Interviewer: What is the target, and where does the binder sit on it?

Designer: It is a YgiT-type zinc finger protein from a Planctomycetota bacterium, possibly just one domain of it. The binder, a nanobody, is modelled against a site made mostly of loops, including cysteine-bearing stretches and the C-terminal tail. The structures and outcomes here are all predictions, with no measured affinities behind them.

Interviewer: The target sequence is: MQNVAQGPTNHICPVCAGNVDEFVPPVIVVKQEETGDTILRVGTCCPRCASEVASKPMLYADAAEANRVAEGVTGF

The starting nanobody is: QVQLQESGGGLVQAGGSLRLSCAASRSSISNYAMNWYRQPPGMQRELVATINDNDYTYYADSVKGRFTISRDRARNTVYLQMNSLKPEDTGVYYCNARRYDFYSGELLDYWGQGTQVTVSS

The two are predicted to dock like this:
């Protein structure tokens, strides 16, 4: 019940590799797996990176879970 | 615009150590996330390590415990200390600086030219 203000689970923005800003709302991504769903609160450095995650959540989900920048992203 | 130059690569026997340097010029890297990638022979470039603008670090599973990324802001330089080297660590190592530019709205992404690391058995 106190979980609605919970911060992101990662520290490295999966889009830009920069520091996650706690005041940018995390993007909620559901990873659907055969063993069950994993809910990620994906933190980003800025609203632009948050929009990028929201537009392509599966591209960034594994990187966010691993606390790394996504590979293969060139400019956006 | 940031210019990056890697150095410190070379030939080393398995079990040895190397320290790679990535010297930046034309702009400070203090606000950049700094990454090391490597490209093994005949393979795609892969992320090895990150130190972001708030000094959070990431390491690929294959290098954890053996490699250490660090930043010297006064020298505008990032390092990769590589210990207990294995033949599978062979490849061209690239330094990368990345930052979201608030004013332009673009992801800034700069690369060095790479330094060769060869680990023989």
């Amino acid at each position: 019940m106190q979980n609605v203000a919970q911060g992101p689970t990662n520290h490295i923005c999966p889009v830009c590799a920069g520091n996650v800003d706690e005041f940018v709302p995390p993007v909620i991504v559901v990873k659907q797996e055969e063993t069950g769903d994993t809910i990620l609160r994906v933190g980003t450095c800025c609203p632009r990176c948050a929009s990028e995650v929201a537009s392509k959540p599966m591209l960034y989900a594994d990187a966010a879970e691993a606390n790394r920048v996504a590979e293969g992203v060139t400019g956006f | 615009q940031v210019q990056l130059q890697e150095s410190g690569g070379g030939l080393v026997q398995a079990g040895g150590s190397l320290r790679l340097s990535c010297a930046a010029s034309r702009s400070s890297i203090s606000n950049y996330a700094m990454n090391w990638y490597r490209q093994p022979p005949g393979m795609q470039r892969e992320l090895v390590a990150t130190i972001n603008d708030n000094d959070y670090t990431y390491y690929a599973d294959s290098v954890k415990g053996r490699f250490t990324i660090s930043r010297d802001r006064a020298r505008n330089t990032v390092y990769l200390q590589m210990n207990s080297l294995k033949p599978e660590d062979t490849g061209v190592y690239y330094c990368n600086a990345r930052r979201y530019d608030f004013y332009s709205g673009e992801l800034l992404d700069y690369w060095g030219q790479g330094t060769q690391v060869t680990v023989s058995s």

Numbering runs sequentially along each chain, not by an antibody scheme. Round one is G105D. What does the glycine touch?

Designer: Gly105, in CDR3, only grazes the target's Arg48. The change is computed to be strongly favorable and becomes the running best. Asp105 forms a salt bridge with Arg48, and nearby CDR3 residues gain contacts with the target's Cys49, Val69 and Gly75. The charge pairing probably helps, perhaps along with a better-seated loop.

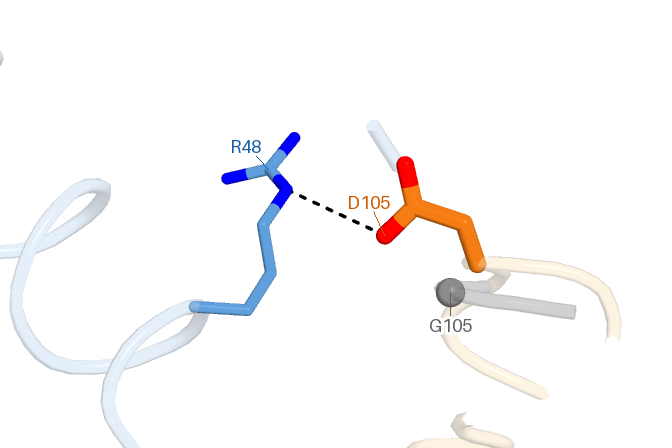
G105D beside the target's Arg48, with the old side chain gray, the new one orange and target residues blue. Only one of the repeated predictions is pictured each time, with dashes for its possible hydrogen bonds; some don't hold up in repeat predictions, and the text doesn't count them.

Interviewer: What about Y56F/Y58S/R98E/L107N?

Designer: In CDR2, Tyr56 rests against the target's His11 and Ile12, and Tyr58 against its Arg68. In CDR3, Arg98 meets the target's Cys16 and Val69, and Leu107 its Cys16, Val73, Gly75 and Phe76. The variant ranks far worse, with no reliable placement on the target. Losing a ring, reversing a charge and making a leucine polar could each contribute.

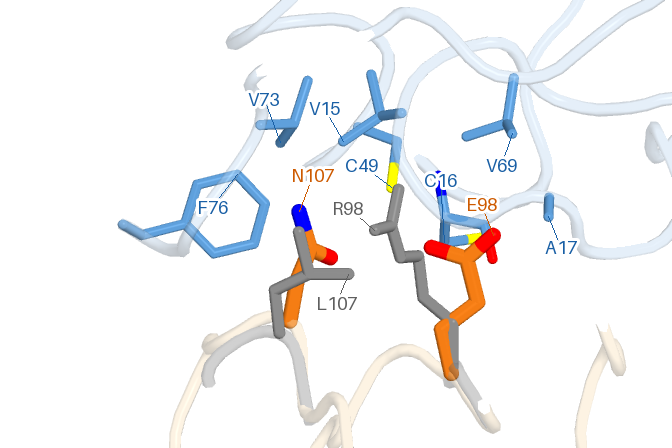
R98E and L107N laid onto the earlier pose, near target residues including Cys16, Val69 and Phe76.

Interviewer: And N35D/Y56S/Y58H/R98G?

Designer: Asn35, in CDR1, brushes the target's Ala17 and Val69, while the tyrosines and arginine sit as just described. This is a much poorer predicted binder, and its position is uncertain. Serine and glycine remove a lot of contact surface, a plausible cause, though no single change can be blamed.

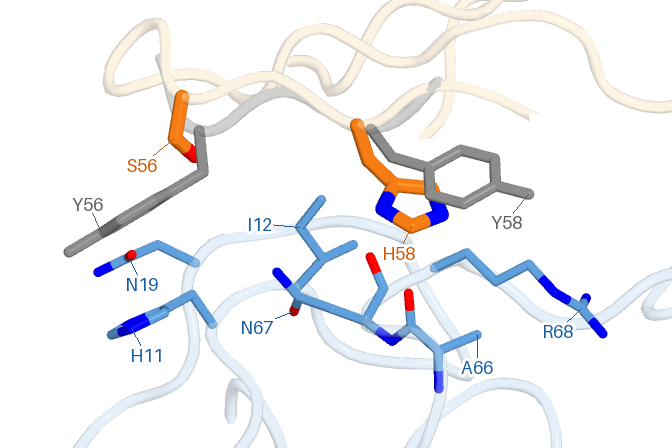
Y58H and Y56S laid onto the earlier pose, near the target's His11, Ile12 and Arg68.

Interviewer: Round four is Y100L. Where is that tyrosine?

Designer: It is in CDR3, against the target's Cys16, Cys46, Arg48, Cys49 and Phe76. The variant ranks about the same, so the running best stands. Leucine reaches the same residues, suggesting that this largely nonpolar patch does not need a ring. The binder's Phe102 gains contact with Cys46, and Asp105 stays against Arg48 but loses the salt bridge.

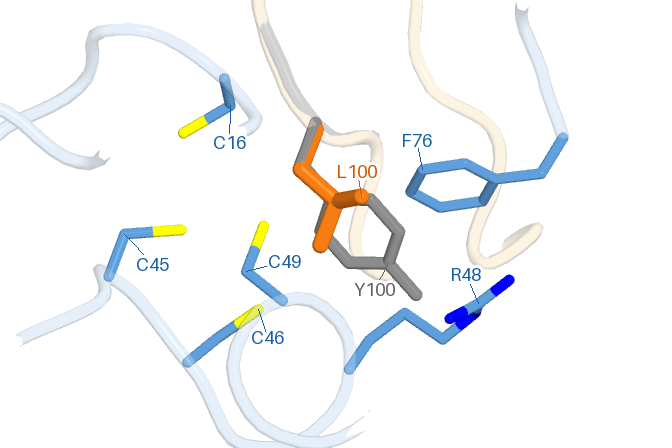
Y100L among the target's Cys16, Cys45, Cys46, Arg48, Cys49 and Phe76.

Interviewer: What happens with Y100L/D109N?

Designer: Tyr100 sits in that same patch, and Asp109, in CDR3, has only glancing contact with the target's Val73. The pair ranks better, and both changes carry forward. Asn109 lies against the target's Thr74 and hydrogen-bonds to its backbone. The binder's Asn52 and Arg98 gain hydrogen bonds to the target's backbone, while the Asp105 salt bridge and a hydrogen bond from framework Leu47 to the target's Glu71 disappear. Since Y100L alone is neutral, D109N probably makes the difference, perhaps because an amide can donate a hydrogen bond where a carboxylate cannot.

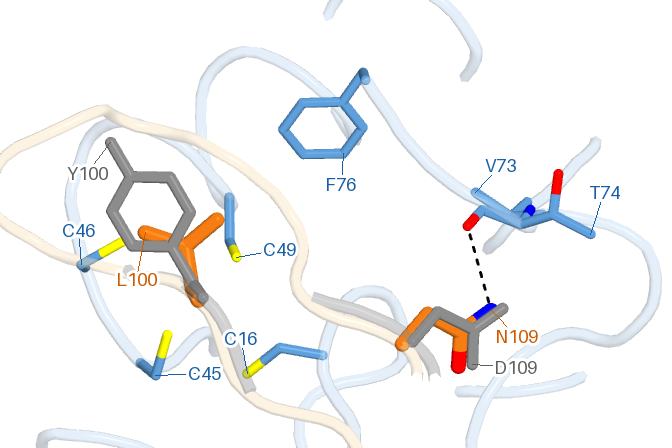
Y100L and D109N with target residues including Cys46, Cys49, Val73 and Thr74.

Interviewer: Next is N31D/Y56W/R98K/F102K.

Designer: Asn31, in CDR1, makes no lasting contact. Tyr56 hydrogen-bonds to the target's His11 and leans on it and Ile12. Arg98 hydrogen-bonds to the target's backbone at Val15 and Val73, and Phe102 touches its Cys46. The result is a better predicted binder and the new running best. Trp56 still covers His11 and Ile12, and Lys98 meets Cys16 and Val69, both without the old hydrogen bonds. Asp31 and Lys102 have no steady partner, and Asn109 loosens from Thr74. The broader tryptophan ring may help, but the contacts do not explain the gain, and no change is isolated.

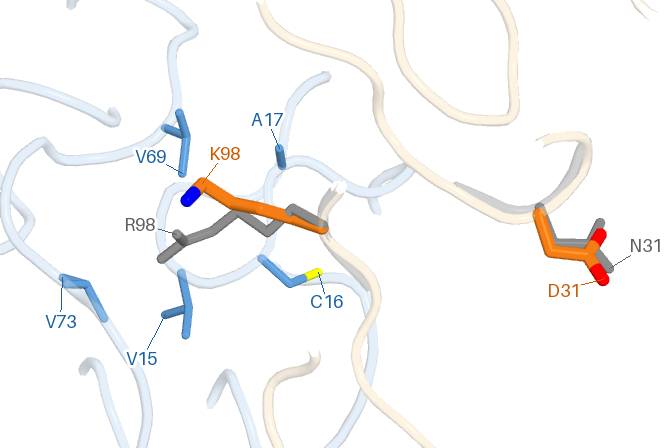
R98K and N31D, with the target's Val15, Cys16, Ala17, Val69 and Val73.

Interviewer: How does N52W/T57L/Y58L/N109Y fare?

Designer: Asn52, in CDR2, hydrogen-bonds to the target's backbone at Ala17 and Gly18. Thr57 skims the target's Ile12, Tyr58 lies along its Arg68, and Asn109 grazes its Val73 and Thr74. The set ranks far lower and yields no trustworthy complex. Tryptophan may be too bulky so close to the target's backbone, though the other changes could matter as much.

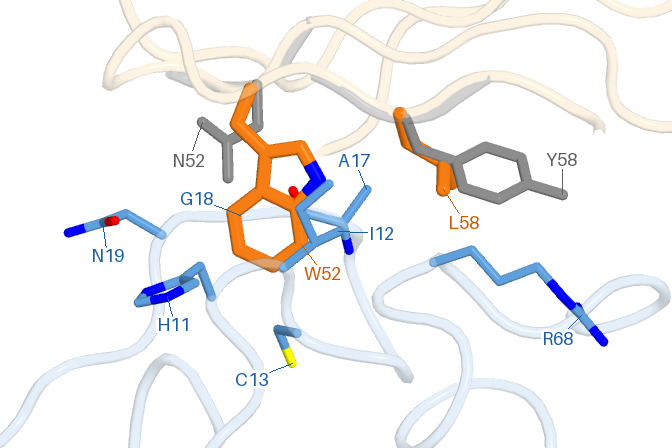
N52W and Y58L laid onto the earlier pose, near the target's Ala17, Gly18 and Arg68.

Interviewer: And N52Y/D53P/L100Q/L107R?

Designer: Asn52 holds those backbone bonds, and Asp53 makes another to the target's Asn19. Leu100 covers the cysteine patch, and Leu107 meets the target's Cys16, Gly75 and Phe76. The combination is computed to be highly unfavorable, and its docking is unresolved. It disturbs polar contacts in CDR2 and nonpolar ones in CDR3, either of which might be enough.

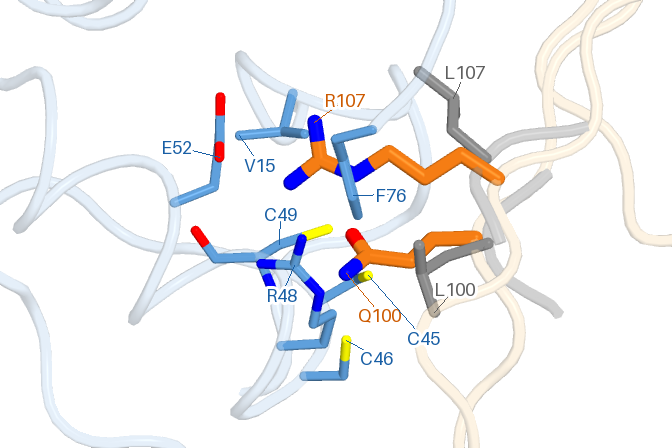
L100Q and L107R laid onto the earlier pose, near target residues including Cys46, Cys49 and Phe76.

Interviewer: Round nine is W56Q alone.

Designer: Trp56 lies over the target's His11 and Ile12. With glutamine, the design ranks far worse and has no dependable pose. This change is isolated, so position 56 matters. A broad ring, as in tyrosine or tryptophan, probably supplies a surface that a flexible polar chain cannot.

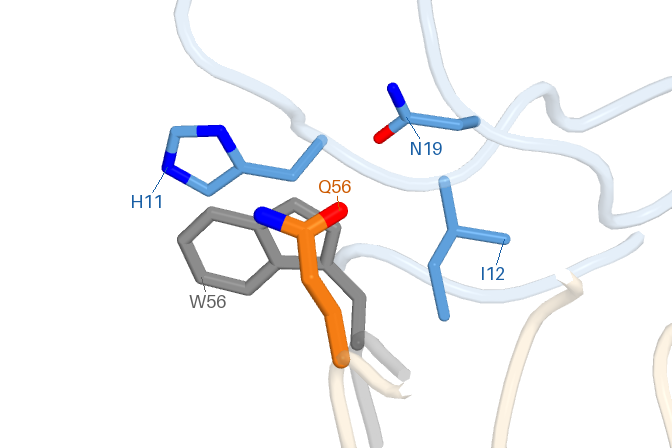
W56Q near the target's His11, Ile12 and Asn19.

Interviewer: What about N109Y by itself?

Designer: Asn109 makes only light contact with the target's Val73 and Thr74. The change gives a much poorer predicted binder. Tyr109 and Lys98 now reach the target's Phe76, but Leu100 loses that residue and Leu107 loses Gly75. The ring seems to draw the target's tail away from the leucines, so a new contact can cost more than it brings.

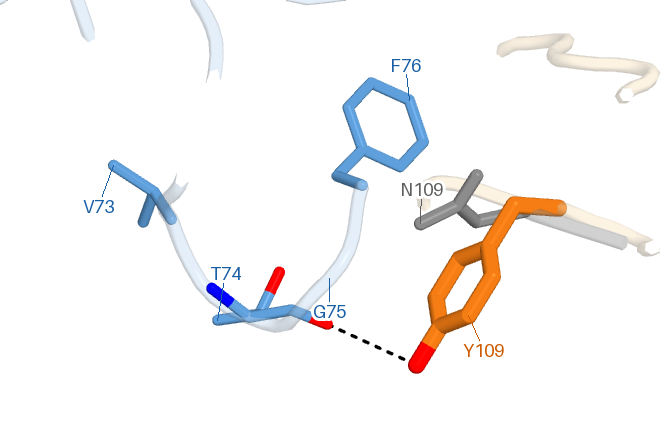
N109Y beside the target's Val73, Thr74, Gly75 and Phe76.

Interviewer: And T57I?

Designer: Thr57 just brushes the target's Ile12. The ranking is essentially unchanged, and threonine stays. Isoleucine makes the same marginal contact, so the position probably lies too near the edge for extra hydrophobicity to count.

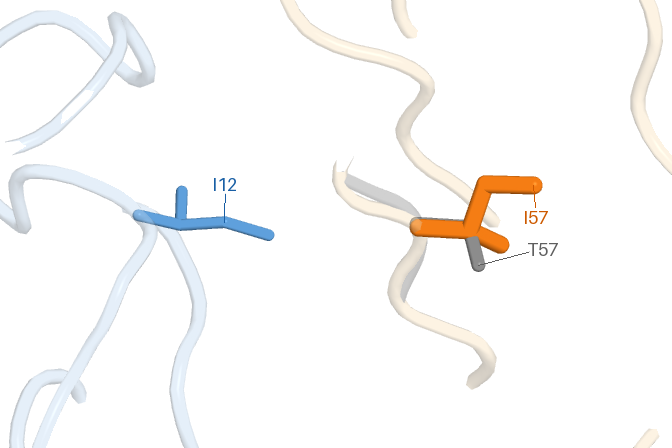
T57I next to the target's Ile12.

Interviewer: Round twelve is N52H/W56I/Y58F/D105Y.

Designer: Asn52 bonds to the target's Ala17 and Gly18, Trp56 covers its His11 and Ile12, Tyr58 meets its Arg68, and Asp105 its Arg48. The variant ranks much lower, without a credible placement. Removing the ring at 56 and the acid at 105 are both suspects given earlier rounds, but the effects cannot be separated.

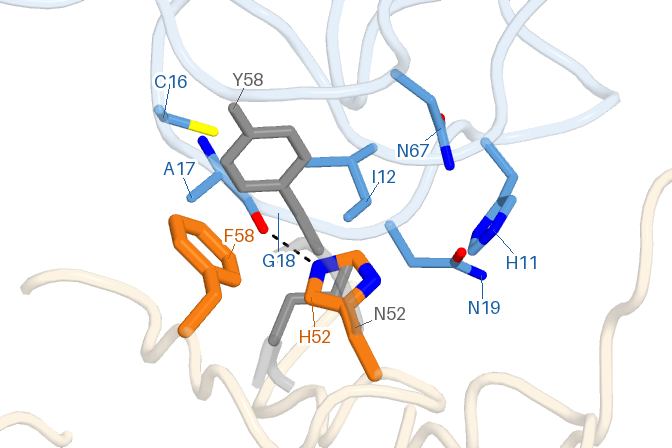
N52H and Y58F with target residues including Ala17, Gly18, Asn19 and Asn67.

Interviewer: What does Y58L/L100R/L107I/N109R do?

Designer: Tyr58 rests on the target's Arg68, the two leucines share its Cys16 and Phe76, and Asn109 skims its tail. These changes are computed to be very unfavorable, leaving the binding mode uncertain. Arg100 would bring positive charge into a nonpolar patch beside the target's Arg48, which is one possible cause among several.

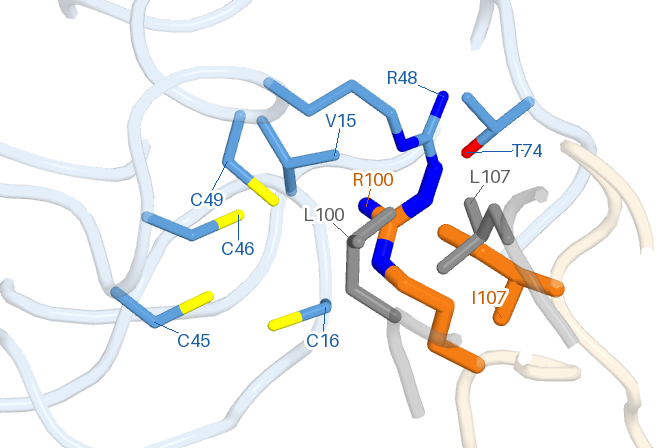
L100R and L107I with target residues including Cys16, Cys46, Arg48 and Cys49.

Interviewer: And L100N alone?

Designer: Leu100 touches the target's Cys16, Cys45, Cys46, Arg48, Cys49 and Phe76. The variant ranks far worse. Asn100 keeps only Cys16 and Cys45, and although Asp105 regains its salt bridge with Arg48, that does not compensate. Since tyrosine and leucine both serve here, the patch appears to want nonpolar bulk.

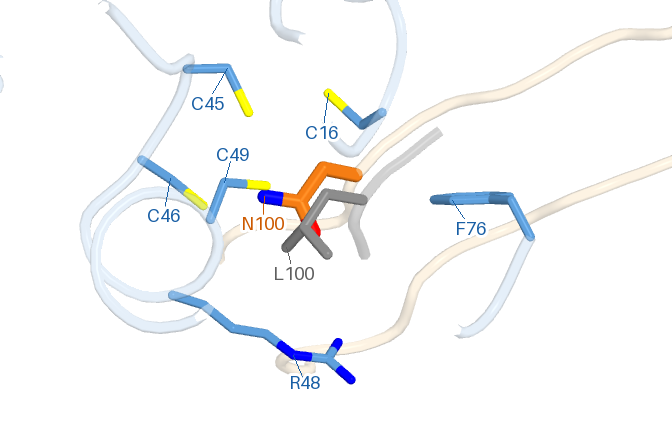
L100N among the target's Cys16, Cys45, Cys46, Arg48, Cys49 and Phe76.

Interviewer: Round fifteen is D53W/N54G.

Designer: Both CDR2 residues hydrogen-bond to the target's Asn19, Asp53 to its backbone. The pair makes a far poorer predicted binder. Trp53 leans on Asn19 without that bond, and Gly54 bonds to it through its own backbone. Asn52 gains a bond to Asn19 but loses the one to Gly18. The original polar network probably fits this loop better, though either change could be responsible.

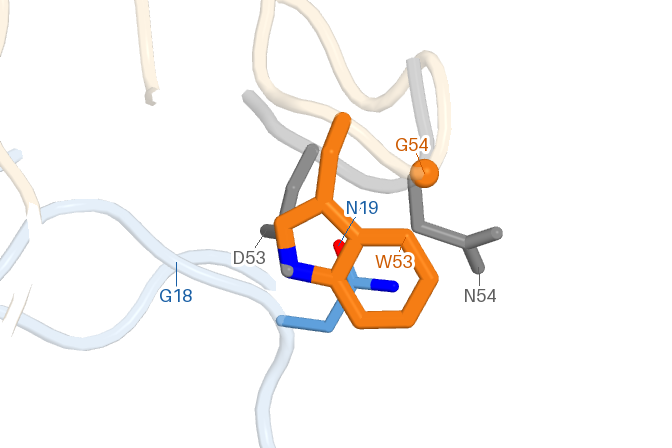
D53W and N54G beside the target's Gly18 and Asn19.

Interviewer: What about K98M/L107H?

Designer: Lys98 meets the target's Cys16 and Val69, and Leu107 its Cys16, Gly75 and Phe76. This design ranks much lower. Met98 keeps the lysine's contacts, but His107 shifts to the target's Val15, and Leu100 loses Cys49 and Phe76. That suggests a disrupted nonpolar cluster, although the lost charge at 98 may also count.

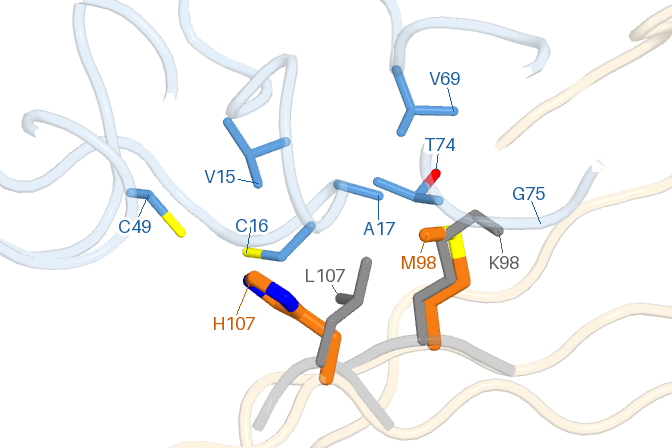
L107H and K98M with target residues including Val15, Cys16, Val69 and Gly75.

Interviewer: Which design is best overall?

Designer: The one from round six, carrying N31D/Y56W/R98K/Y100L/F102K/G105D/D109N. It ranks far better than the start, and its interface is predicted with confidence. Its sequence is: QVQLQESGGGLVQAGGSLRLSCAASRSSISDYAMNWYRQPPGMQRELVATINDNDWTYYADSVKGRFTISRDRARNTVYLQMNSLKPEDTGVYYCNAKRLDKYSDELLNYWGQGTQVTVSS

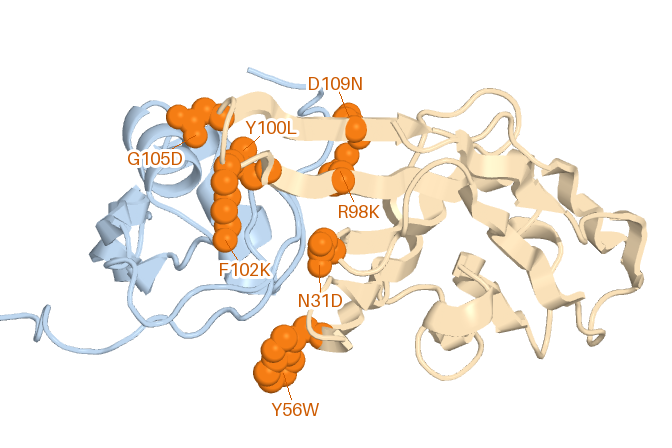
The final complex, with the target pale blue, the binder pale orange and side chains that differ from the start as orange spheres.

Interviewer: So what does this target want from a binder?

Designer: The predictions favor nonpolar bulk at binder position 100, against the target's cysteines and Phe76, and a large aromatic at 56, over its His11 and Ile12. They favor aspartate at 105 near the target's Arg48, even though the salt bridge comes and goes, and asparagine at 109 beside its tail.

With less certainty, since these positions change only in groups, they favor Leu107 against the tail, lysine or arginine at 98, Tyr58 along the target's Arg68, and small polar residues at 52 to 54 bonding to the target's Ala17 through Asn19. They disfavor polar amides at 56 or 100, tyrosine at 109, and replacing several of these contact residues at once.